Antibody variants against Protein ApaG

The target is bacterial Protein ApaG: MAADHEYSATTRSIMVAVRPFYVDDQSSPEDGQFVFAYRIRIENHGDETVQLRARHWRIIDGLGRLQEVRGAGVVGEQPVLAPGESFEYTSGAPLTTPSGIMGGSYQMESAGGETFEVQIPTFSLDSPHATHTIN

The starting antibody Fv, numbered sequentially along each chain, is: VH: EVQLVQSGAEVKKPGESLKISCKGSGYILTWYYIGWVRQMPGKGLEWMGIIYMENSDTRYSPSFQGQVTISADKSITTAYLQWSSLKASDTAMYYCARILWFPDDLKTHWGQGTLVTVSS VL: DIVMTQTPLSSPVTLGQPASISCRSSQSLLYGDGVHELYWLQQRPGQPPRLLIYEVDNRDSGVPDRFSGSGAGTDFTLKISRVEAEDVGVYYCMQILNLLFTFGGGTKVEIK

Computed backbone of the complex, before any changes:
């Protein structure tokens, strides 16, 4: 159990927790292919129902190159979270460097129709190859 | 590279059972969906249902709820579509599709199709 | 339950001329932050479907630039600026709502 590698942030009582990890079996360091996964848990600790509408990712690779990703929902869904409910999913990010950084936000909508941004904690993408020069 | 290889064509009689397969090539990751699509002869595409490979969470189109069973064996990266009792109206081409958001761009990969013919 | 309606059903086109395909949804496909979840598939004769356009106007890898998508809300269009012989096939619009995919009825593009 990699119990201590969880990042979290809370915005308006919505907690976002992220557990990143390197996927050795789907990576090819010799070919400059590094696959990372992240498991995300979103918990509504507030007193109003919210719905996740969109995501915005900022991904910075080991060379400082920025990639932004925007899209509706997460993994094909726009979860509705009543007070006390949570949603959990796993996805991945391919990089051409052995390390990187990810962060971003979700756009949420309250039952009253107000939209607001919920922070995704910035987390590192680390592999065992981060200290090697790729030849 | 991702490839989906479906089981071969089937010729069956009404009332027989059938299980067809969709095998992913070379990957152990299971954080993706497999969807099944029916295409009746000369007709368009119909979404049947979807399964999340990691935990077998399954959702059916209302038109197919109770008509078929979708299942998976993640240890061999294979999804299945199954009928307990075939009807002549099940004659169609069946496609599987791998669906994932990675990191969040939709990616699809389609199998070659399995022709199922159900006739007396 | 989202219904996707395509027009025309068939589009016979002279080689090298444009083709235009319409897709209308029964409800808005706008999902937060200005993103529409509308997709186009191409199915050549005897082949499985292939993703052509994602999120209204983005070409998938390897898709020629003669294909373009546009639209918003409930109304979307796929255009082929100059139809080539290899473009013959059936084109489907598609949407996703909580993993419940819906296809349009398809538009057959053929050379006349």
């Amino acid at each position: 159990m990699a119990a201590d590698h969880e990042y979290s942030a809370t915005t308006r009582s919505i907690m976002v927790a992220v557990r990143p990890f390197y996927v050795d079996d789907q990576s090819s360091p010799e070919d400059g292919q590094f696959v990372f996964a992240y498991r995300i848990r979103i918990e509504n600790h507030g007193d109003e129902t919210v719905q996740l509408r969109a995501r915005h990712w900022r991904i910075i690779d080991g060379l400082g190159r920025l990639q932004e990703v925007r899209g509706a929902g997460v993994v094909g869904e726009q979860p509705v979270l009543a007070p006390g409910e949570s949603f959990e999913y796993t996805s991945g990010a391919p990089l051409t460097t052995p390390s990187g950084i990810m962060g971003g936000s979700y756009q949420m909508e309250s039952a009253g129709g107000e939209t607001f941004e919920v922070q995704i904690p910035t987390f590192s993408l680390d592999s065992p190859h981060a200290t090697h020069t790729i030849n | 590279e991702v490839q989906l290889v479906q089981s071969g064509a089937e010729v069956k009689k009404p009332g027989e059972s059938l299980k067809i397969s969709c095998k992913g090539s070379g990957y152990i990751l299971t954080w993706y969906y497999i969807g099944w699509v029916r295409q009746m002869p000369g007709k368009g595409l119909e979404w049947m249902g979807i399964i999340y490979m990691e935990n077998s969470d399954t959702r059916y189109s209302p038109s197919f709820q109770g008509q078929v069973t979708i299942s998976a064996d993640k240890s061999i990266t294979t999804a299945y579509l199954q009928w307990s009792s075939l009807k002549a109206s099940d004659t169609a081409m069946y496609y599987c599709a791998r669906i994932l958001w990675f990191p969040d761009d939709l990616k699809t990969h389609w199998g070659q199709g399995t022709l199922v013919t159900v006739s007396s | 339950d989202i219904v996707m309606t395509q027009t025309p059903l068939s589009s016979p086109v002279t080689l090298g001329q444009p083709a235009s395909i319409s897709c209308r949804s029964s409800q808005s496909l706008l999902y937060g932050d200005g993103v529409h979840e509308l997709y186009w598939l191409q199915q050549r004769p005897g082949q499985p479907p292939r993703l052509l356009i994602y999120e209204v106007d983005n070409r998938d890898s390897g898709v020629p630039d003669r294909f373009s998508g546009s639209g918003a809300g409930t109304d979307f269009t796929l255009k082929i600026s100059r139809v080539e012989a290899e473009d013959v096939g059936v084109y489907y619009c598609m949407q996703i709502l909580n993993l419940l995919f819906t296809f349009g009825g398809g538009t057959k593009v053929e050379i006349k």

Every structure and every effect on binding described here is computed, not measured.

After heavy-chain P103F in CDR-H3, does the binder bind ApaG more or less avidly?

Prediction: More avidly, it seems. Proline rests on target Ile59 and Ala93. Phenylalanine keeps both and reaches Val69, Pro94 and Met102, while its backbone hydrogen-bonds to target Arg55 and Gly92. Its neighbors in the loop gain hydrogen bonds too. The ring probably fills this hydrophobic patch better, and removing proline frees a backbone NH. This candidate becomes the parent sequence.

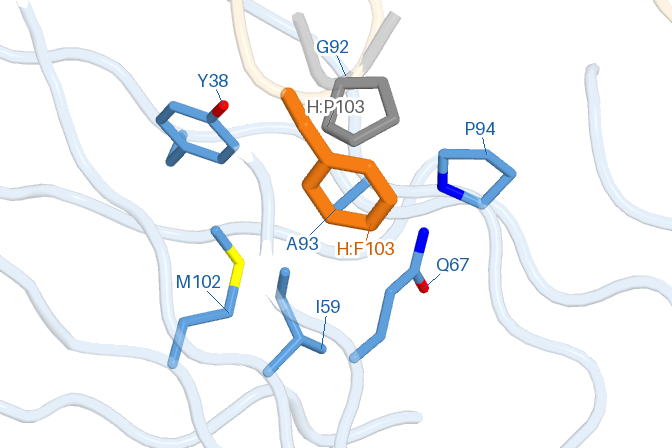
Heavy-chain P103F, with the old side chain gray, the new one orange, and target residues including Ile59, Pro94 and Met102 blue. Only one of the repeated predictions is pictured each time, with dashes for its possible hydrogen bonds; some don't hold up in repeat predictions, and the text doesn't count them.

Can you tell me whether heavy-chain Y27S in CDR-H1 damages the interface?

Prediction: No, binding likely holds. Tyrosine's packing against target Gln26 gives way to a serine hydrogen bond with Asp25, plausibly an even trade, though light-chain Leu99 loses its backbone bond to target Gly76. The parent sequence keeps tyrosine.

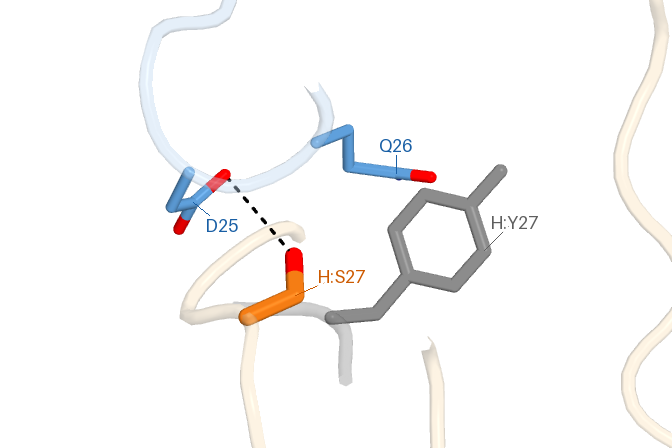
Heavy-chain Y27S beside target Asp25 and Gln26.

Does heavy-chain F103H affect how the binder binds the target?

Prediction: It seems to: binding weakens. Histidine still lies against target Ile59, Val69 and Ala93 but misses Pro94 and Met102. A smaller, more polar ring apparently suits this greasy patch less well, so phenylalanine stays.

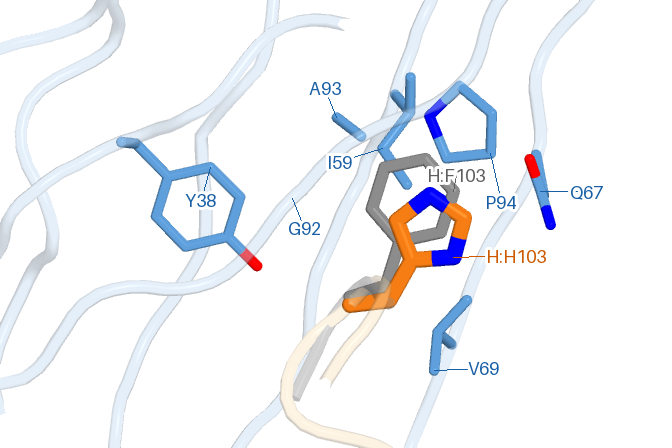
Heavy-chain F103H among target Ile59, Val69, Ala93 and Pro94.

With heavy-chain D104E in CDR-H3, is binding tighter or looser?

Prediction: Apparently neither; binding looks unchanged. Aspartate hydrogen-bonds to target Tyr38, Trp57, Tyr89 and Ser91. Glutamate keeps the charge and all those side-chain bonds except the one to Ser91, suggesting that the site accepts either length of acid. The edit is not carried forward.

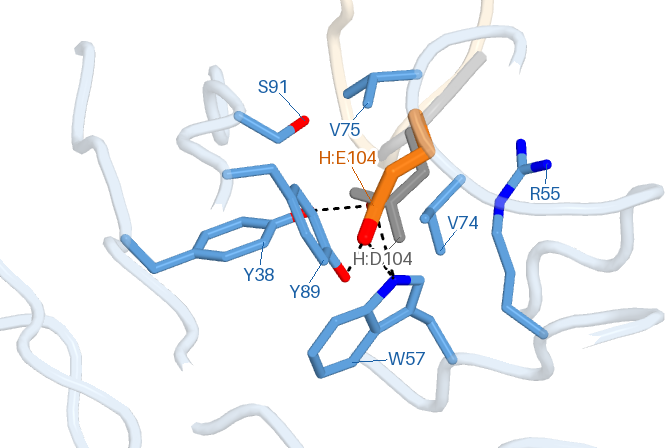
Heavy-chain D104E with target Tyr38, Arg55, Trp57 and Tyr89.

Would light-chain N98R in CDR-L3 harm the interface?

Prediction: Yes, binding likely suffers. Asparagine only grazes the target loop from Gly76 to Gln78, and arginine finds no lasting partner. The salt bridge from light-chain Asp33 to target Arg70 disappears, as does the backbone bond from light-chain Leu99 to target Gly76. The long side chain may unsettle its surroundings.

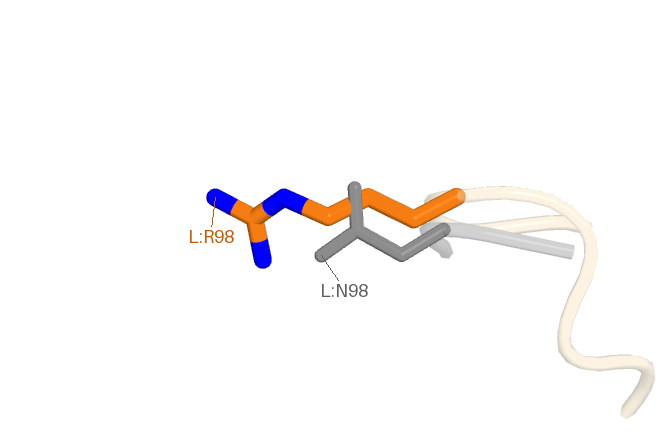
Light-chain N98R, with the old binder laid onto the new pose.

Does light-chain L99D, next along CDR-L3, make a difference to binding?

Prediction: It seems to: binding weakens. Leucine sits against target Gly76 and Glu77 and shares a backbone hydrogen bond with Gly76. Aspartate gives up these contacts and brings a negative charge close to Glu77, which probably repels it.

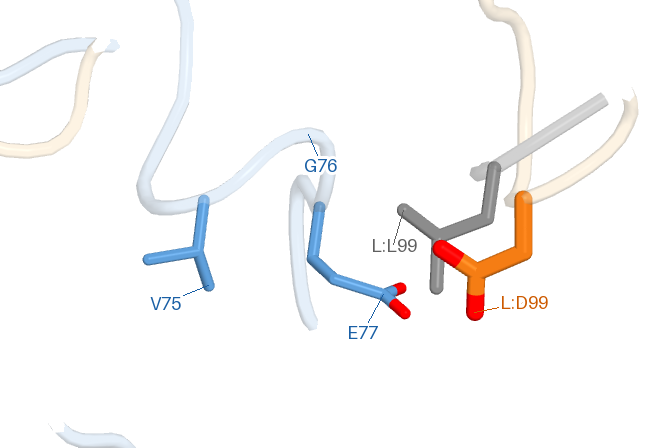
Light-chain L99D near target Val75, Gly76 and Glu77.

After light-chain E37I in CDR-L1, does the binder hold on more or less firmly?

Prediction: Less firmly, it seems. Glutamate leans on target Ala72 in the parent sequence. With isoleucine the complex cannot be modelled reliably, so no contact explanation is available.

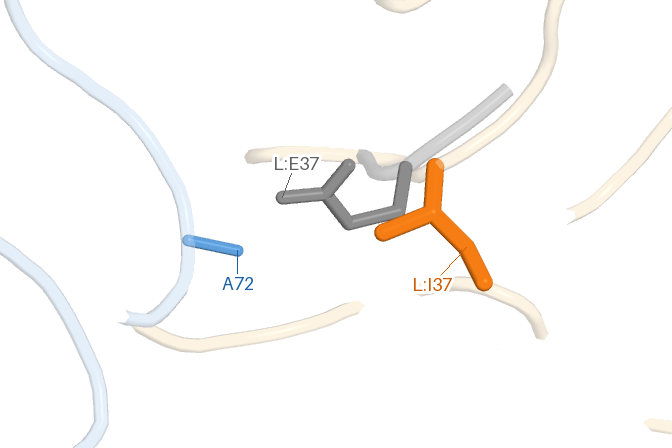
Light-chain E37I with target Ala72.

Can you say whether light-chain N98Y damages the interface?

Prediction: Yes, binding likely suffers. Tyrosine does not sustain even asparagine's light touch on the target, and the binder shifts position. Despite some new contacts, the salt bridges from heavy-chain Arg59 to target Glu77 and from light-chain Asp33 to target Arg70 break. Together with the arginine result, this suggests that bulk fits poorly here.

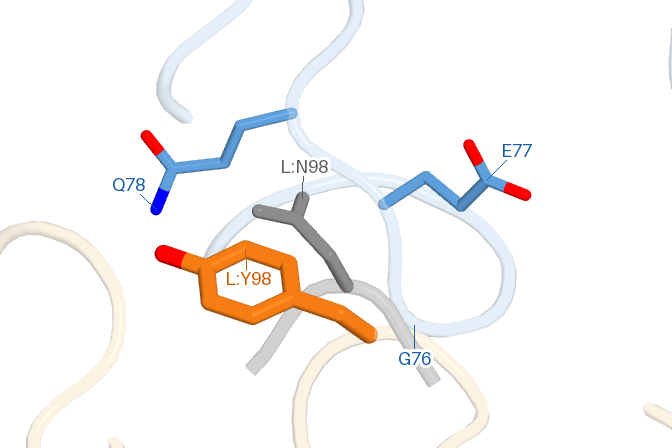
Light-chain N98Y beside target Gly76, Glu77 and Gln78.

Do heavy-chain I28T and light-chain V35N, in CDR-H1 and CDR-L1, affect binding?

Prediction: They seem to: binding improves. Isoleucine merely touches target Asp25, whereas threonine adds side-chain and backbone hydrogen bonds, a plausible advantage beside an acid. Asparagine keeps valine's contact with target Gly71 and Ala72 but not Arg70. Neither edit is tested alone, so the credit cannot be divided. Both enter the parent sequence.

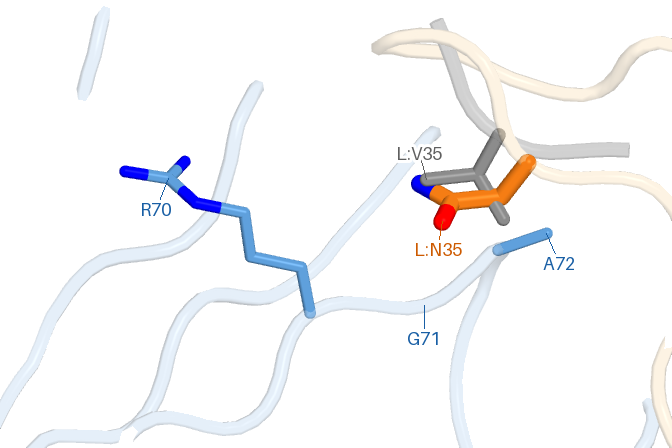
Light-chain V35N with target Arg70, Gly71 and Ala72.

After heavy-chain F102I and F103G in CDR-H3, does the binder bind more or less avidly?

Prediction: Far less avidly, it seems. Isoleucine preserves the contacts with target Val35, Gly92 and Pro94, but glycine has no side chain to cover the patch around Ile59, Val69 and Met102. Heavy-chain Trp101 also loses its backbone bond to target Gly92. The bare patch and a floppier loop are likely causes, though isoleucine may contribute.

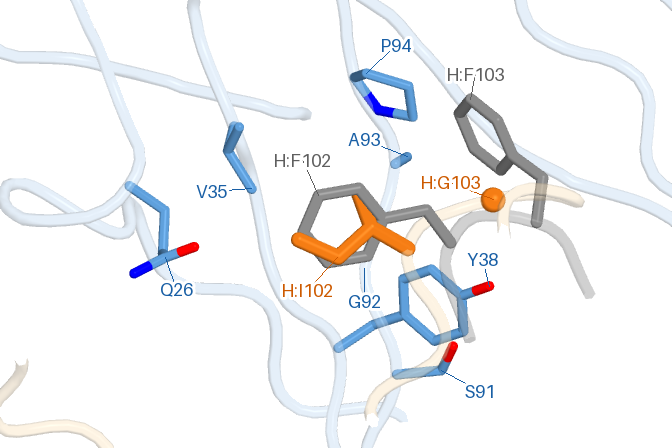
Heavy-chain F102I and F103G near target Val35, Gly92, Ala93 and Pro94.

Would heavy-chain Y27F with light-chain L99Y hurt the interface?

Prediction: Yes, binding likely suffers. Phenylalanine settles on target Gln26, which the old side chain only brushes. Light-chain Tyr99 still touches target Glu77 and bonds to the Val75 backbone, but lacks leucine's hold on Gly76. Light-chain bonds to target Arg70 and Gln78 also go. These losses may explain the decline, although the edits are not separated.

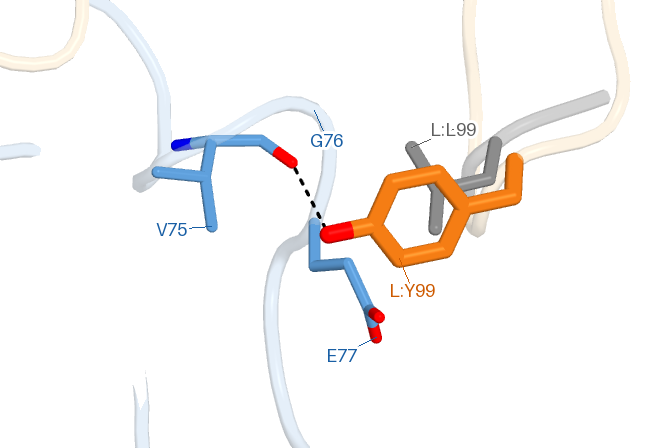
Light-chain L99Y beside target Val75, Gly76 and Glu77.

Do heavy-chain G26S and Y52L, in CDR-H1 and CDR-H2, change how the binder binds?

Prediction: They seem to: binding weakens. Serine keeps glycine's backbone bond to target Gln26, while leucine loses tyrosine's faint contact with Thr90. Heavy-chain Trp31 exchanges target Ala37 and Ser91 for Tyr89, and heavy-chain Leu29 exchanges target Gln26 for Phe21. CDR-H1 may sit less well, and either edit could be responsible.

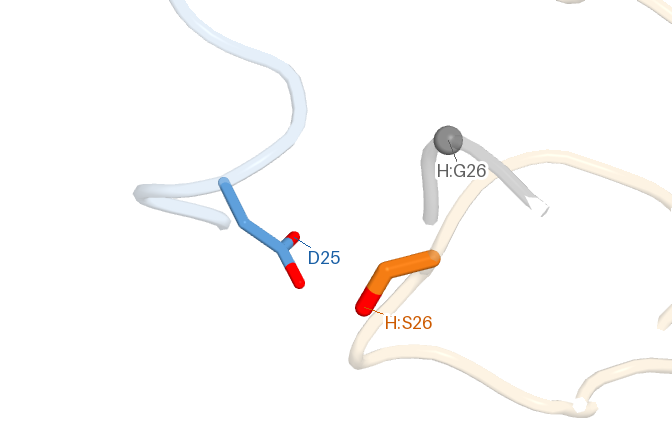
Heavy-chain G26S near target Asp25.

With heavy-chain Y27R and W31S in CDR-H1, is binding stronger or weaker?

Prediction: Weaker, it seems. Arginine lies against target Asp25, but serine replaces none of tryptophan's broad contact with Ala37, Thr90, Ser91 and Gly92. Nearby hydrogen bonds to target Asp25 and Gln26 vanish too. Losing the large ring is a reasonable explanation, though this pair does not isolate it.

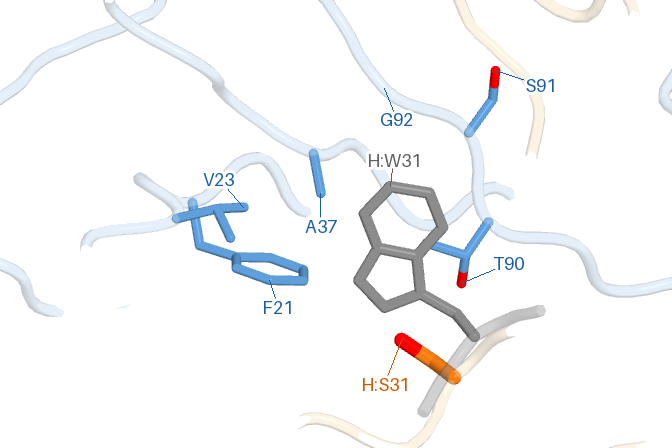
Heavy-chain W31S with target Ala37, Thr90, Ser91 and Gly92.

Can you tell me whether light-chain E37S damages the interface?

Prediction: Yes, binding likely suffers badly. Serine loses glutamate's contact with target Ala72, and light-chain Asn98 no longer bonds to the backbone of target Gln78. Such modest changes do not account for so large a drop. The parent sequence is unchanged.

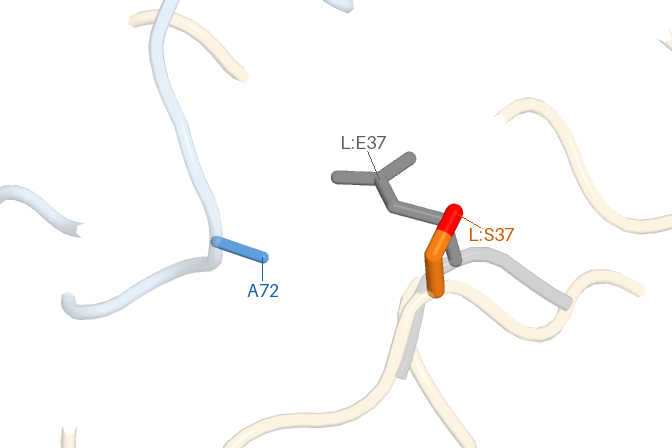
Light-chain E37S near target Ala72.

Does heavy-chain F102Y have any effect on binding?

Prediction: It seems to: binding improves. Tyrosine keeps an aromatic ring against target Gly92 and Pro94 but leaves target Val35. Its hydroxyl gains no bond to the target, so the contacts leave the improvement unexplained. The edit joins the parent sequence.

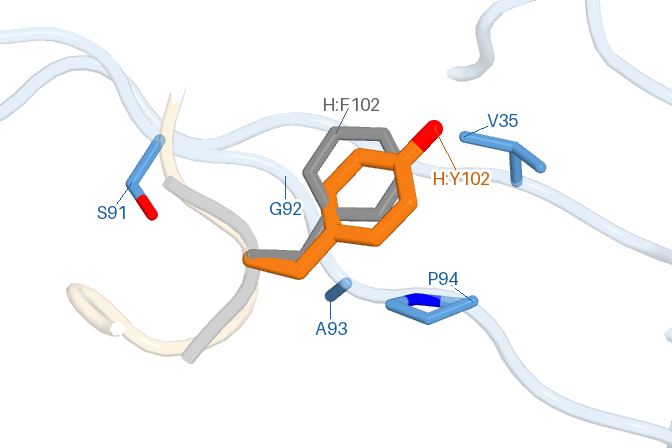
Heavy-chain F102Y among target Val35, Gly92 and Pro94.

After heavy-chain W31N and D104E, does the binder bind more or less avidly?

Prediction: Less avidly, it seems. Of tryptophan's partners, asparagine retains only target Thr90, and heavy-chain Glu54 loses its salt bridge to target Arg39. Glutamate again preserves most of aspartate's bonds. Because D104E alone is about neutral in an earlier parent sequence, the missing tryptophan is the likelier cause.

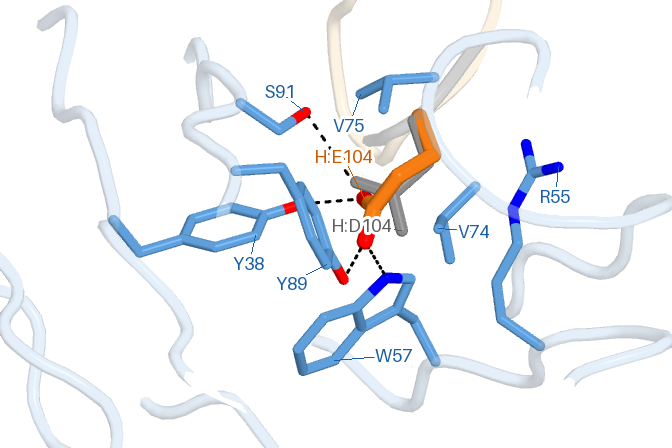
Heavy-chain D104E among target Tyr38, Trp57, Tyr89 and Ser91.

Would light-chain E37S, together with L97D in CDR-L3, harm the interface?

Prediction: No, the pair likely benefits binding. Serine only skims target Ala72, where glutamate rests against it, and aspartate, like the leucine it replaces, just brushes target Gly76 and Gln78. These contacts do not explain the gain. Since E37S alone fares far worse in an earlier parent sequence, its effect may depend on context, but L97D is never tested by itself. Both edits are kept.

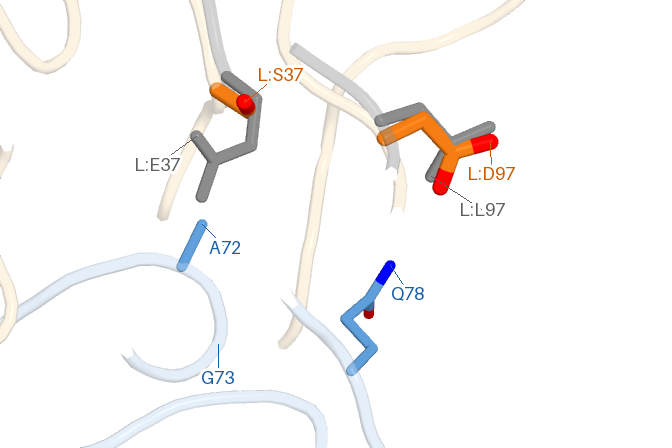
Light-chain E37S and L97D with target Ala72, Gly73 and Gln78.

Which candidate comes out best overall?

The last one does, and it is predicted to bind far better than the start, in a confidently modelled pose. It carries heavy-chain I28T, F102Y and P103F with light-chain V35N, E37S and L97D.

Its sequence is: VH: EVQLVQSGAEVKKPGESLKISCKGSGYTLTWYYIGWVRQMPGKGLEWMGIIYMENSDTRYSPSFQGQVTISADKSITTAYLQWSSLKASDTAMYYCARILWYFDDLKTHWGQGTLVTVSS VL: DIVMTQTPLSSPVTLGQPASISCRSSQSLLYGDGNHSLYWLQQRPGQPPRLLIYEVDNRDSGVPDRFSGSGAGTDFTLKISRVEAEDVGVYYCMQIDNLLFTFGGGTKVEIK

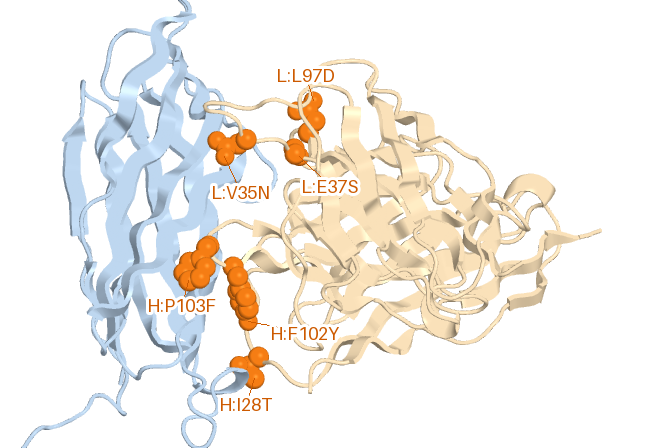
The whole final complex, with the target pale blue, the binder pale orange and side chains that differ from the start as orange spheres.

What does ApaG want from a binder?

The predictions favor an interface built around heavy-chain CDR-H3. Position 103 wants a large hydrophobic ring for the patch around target Ile59, Pro94 and Met102, with phenylalanine ahead of proline and histidine. Tyrosine is preferred at heavy-chain 102, and either acid serves at 104, bonding to target Tyr38, Trp57 and Tyr89. Heavy-chain Trp31 appears worth keeping against target Thr90 to Gly92, and the small polar residues heavy-chain Thr28 and light-chain Asn35 are favored as a pair.

Along the target loop from Gly76 to Gln78, the predictions favor light-chain Asn98 and Leu99. They argue against bulky residues at light-chain 98, an acid at light-chain 99 facing target Glu77, and small replacements for heavy-chain Trp31 or Phe103. Replacing light-chain Glu37 alone with isoleucine or serine is also disfavored; serine comes out ahead only in the candidate that also has light-chain Asp97 and heavy-chain Tyr102.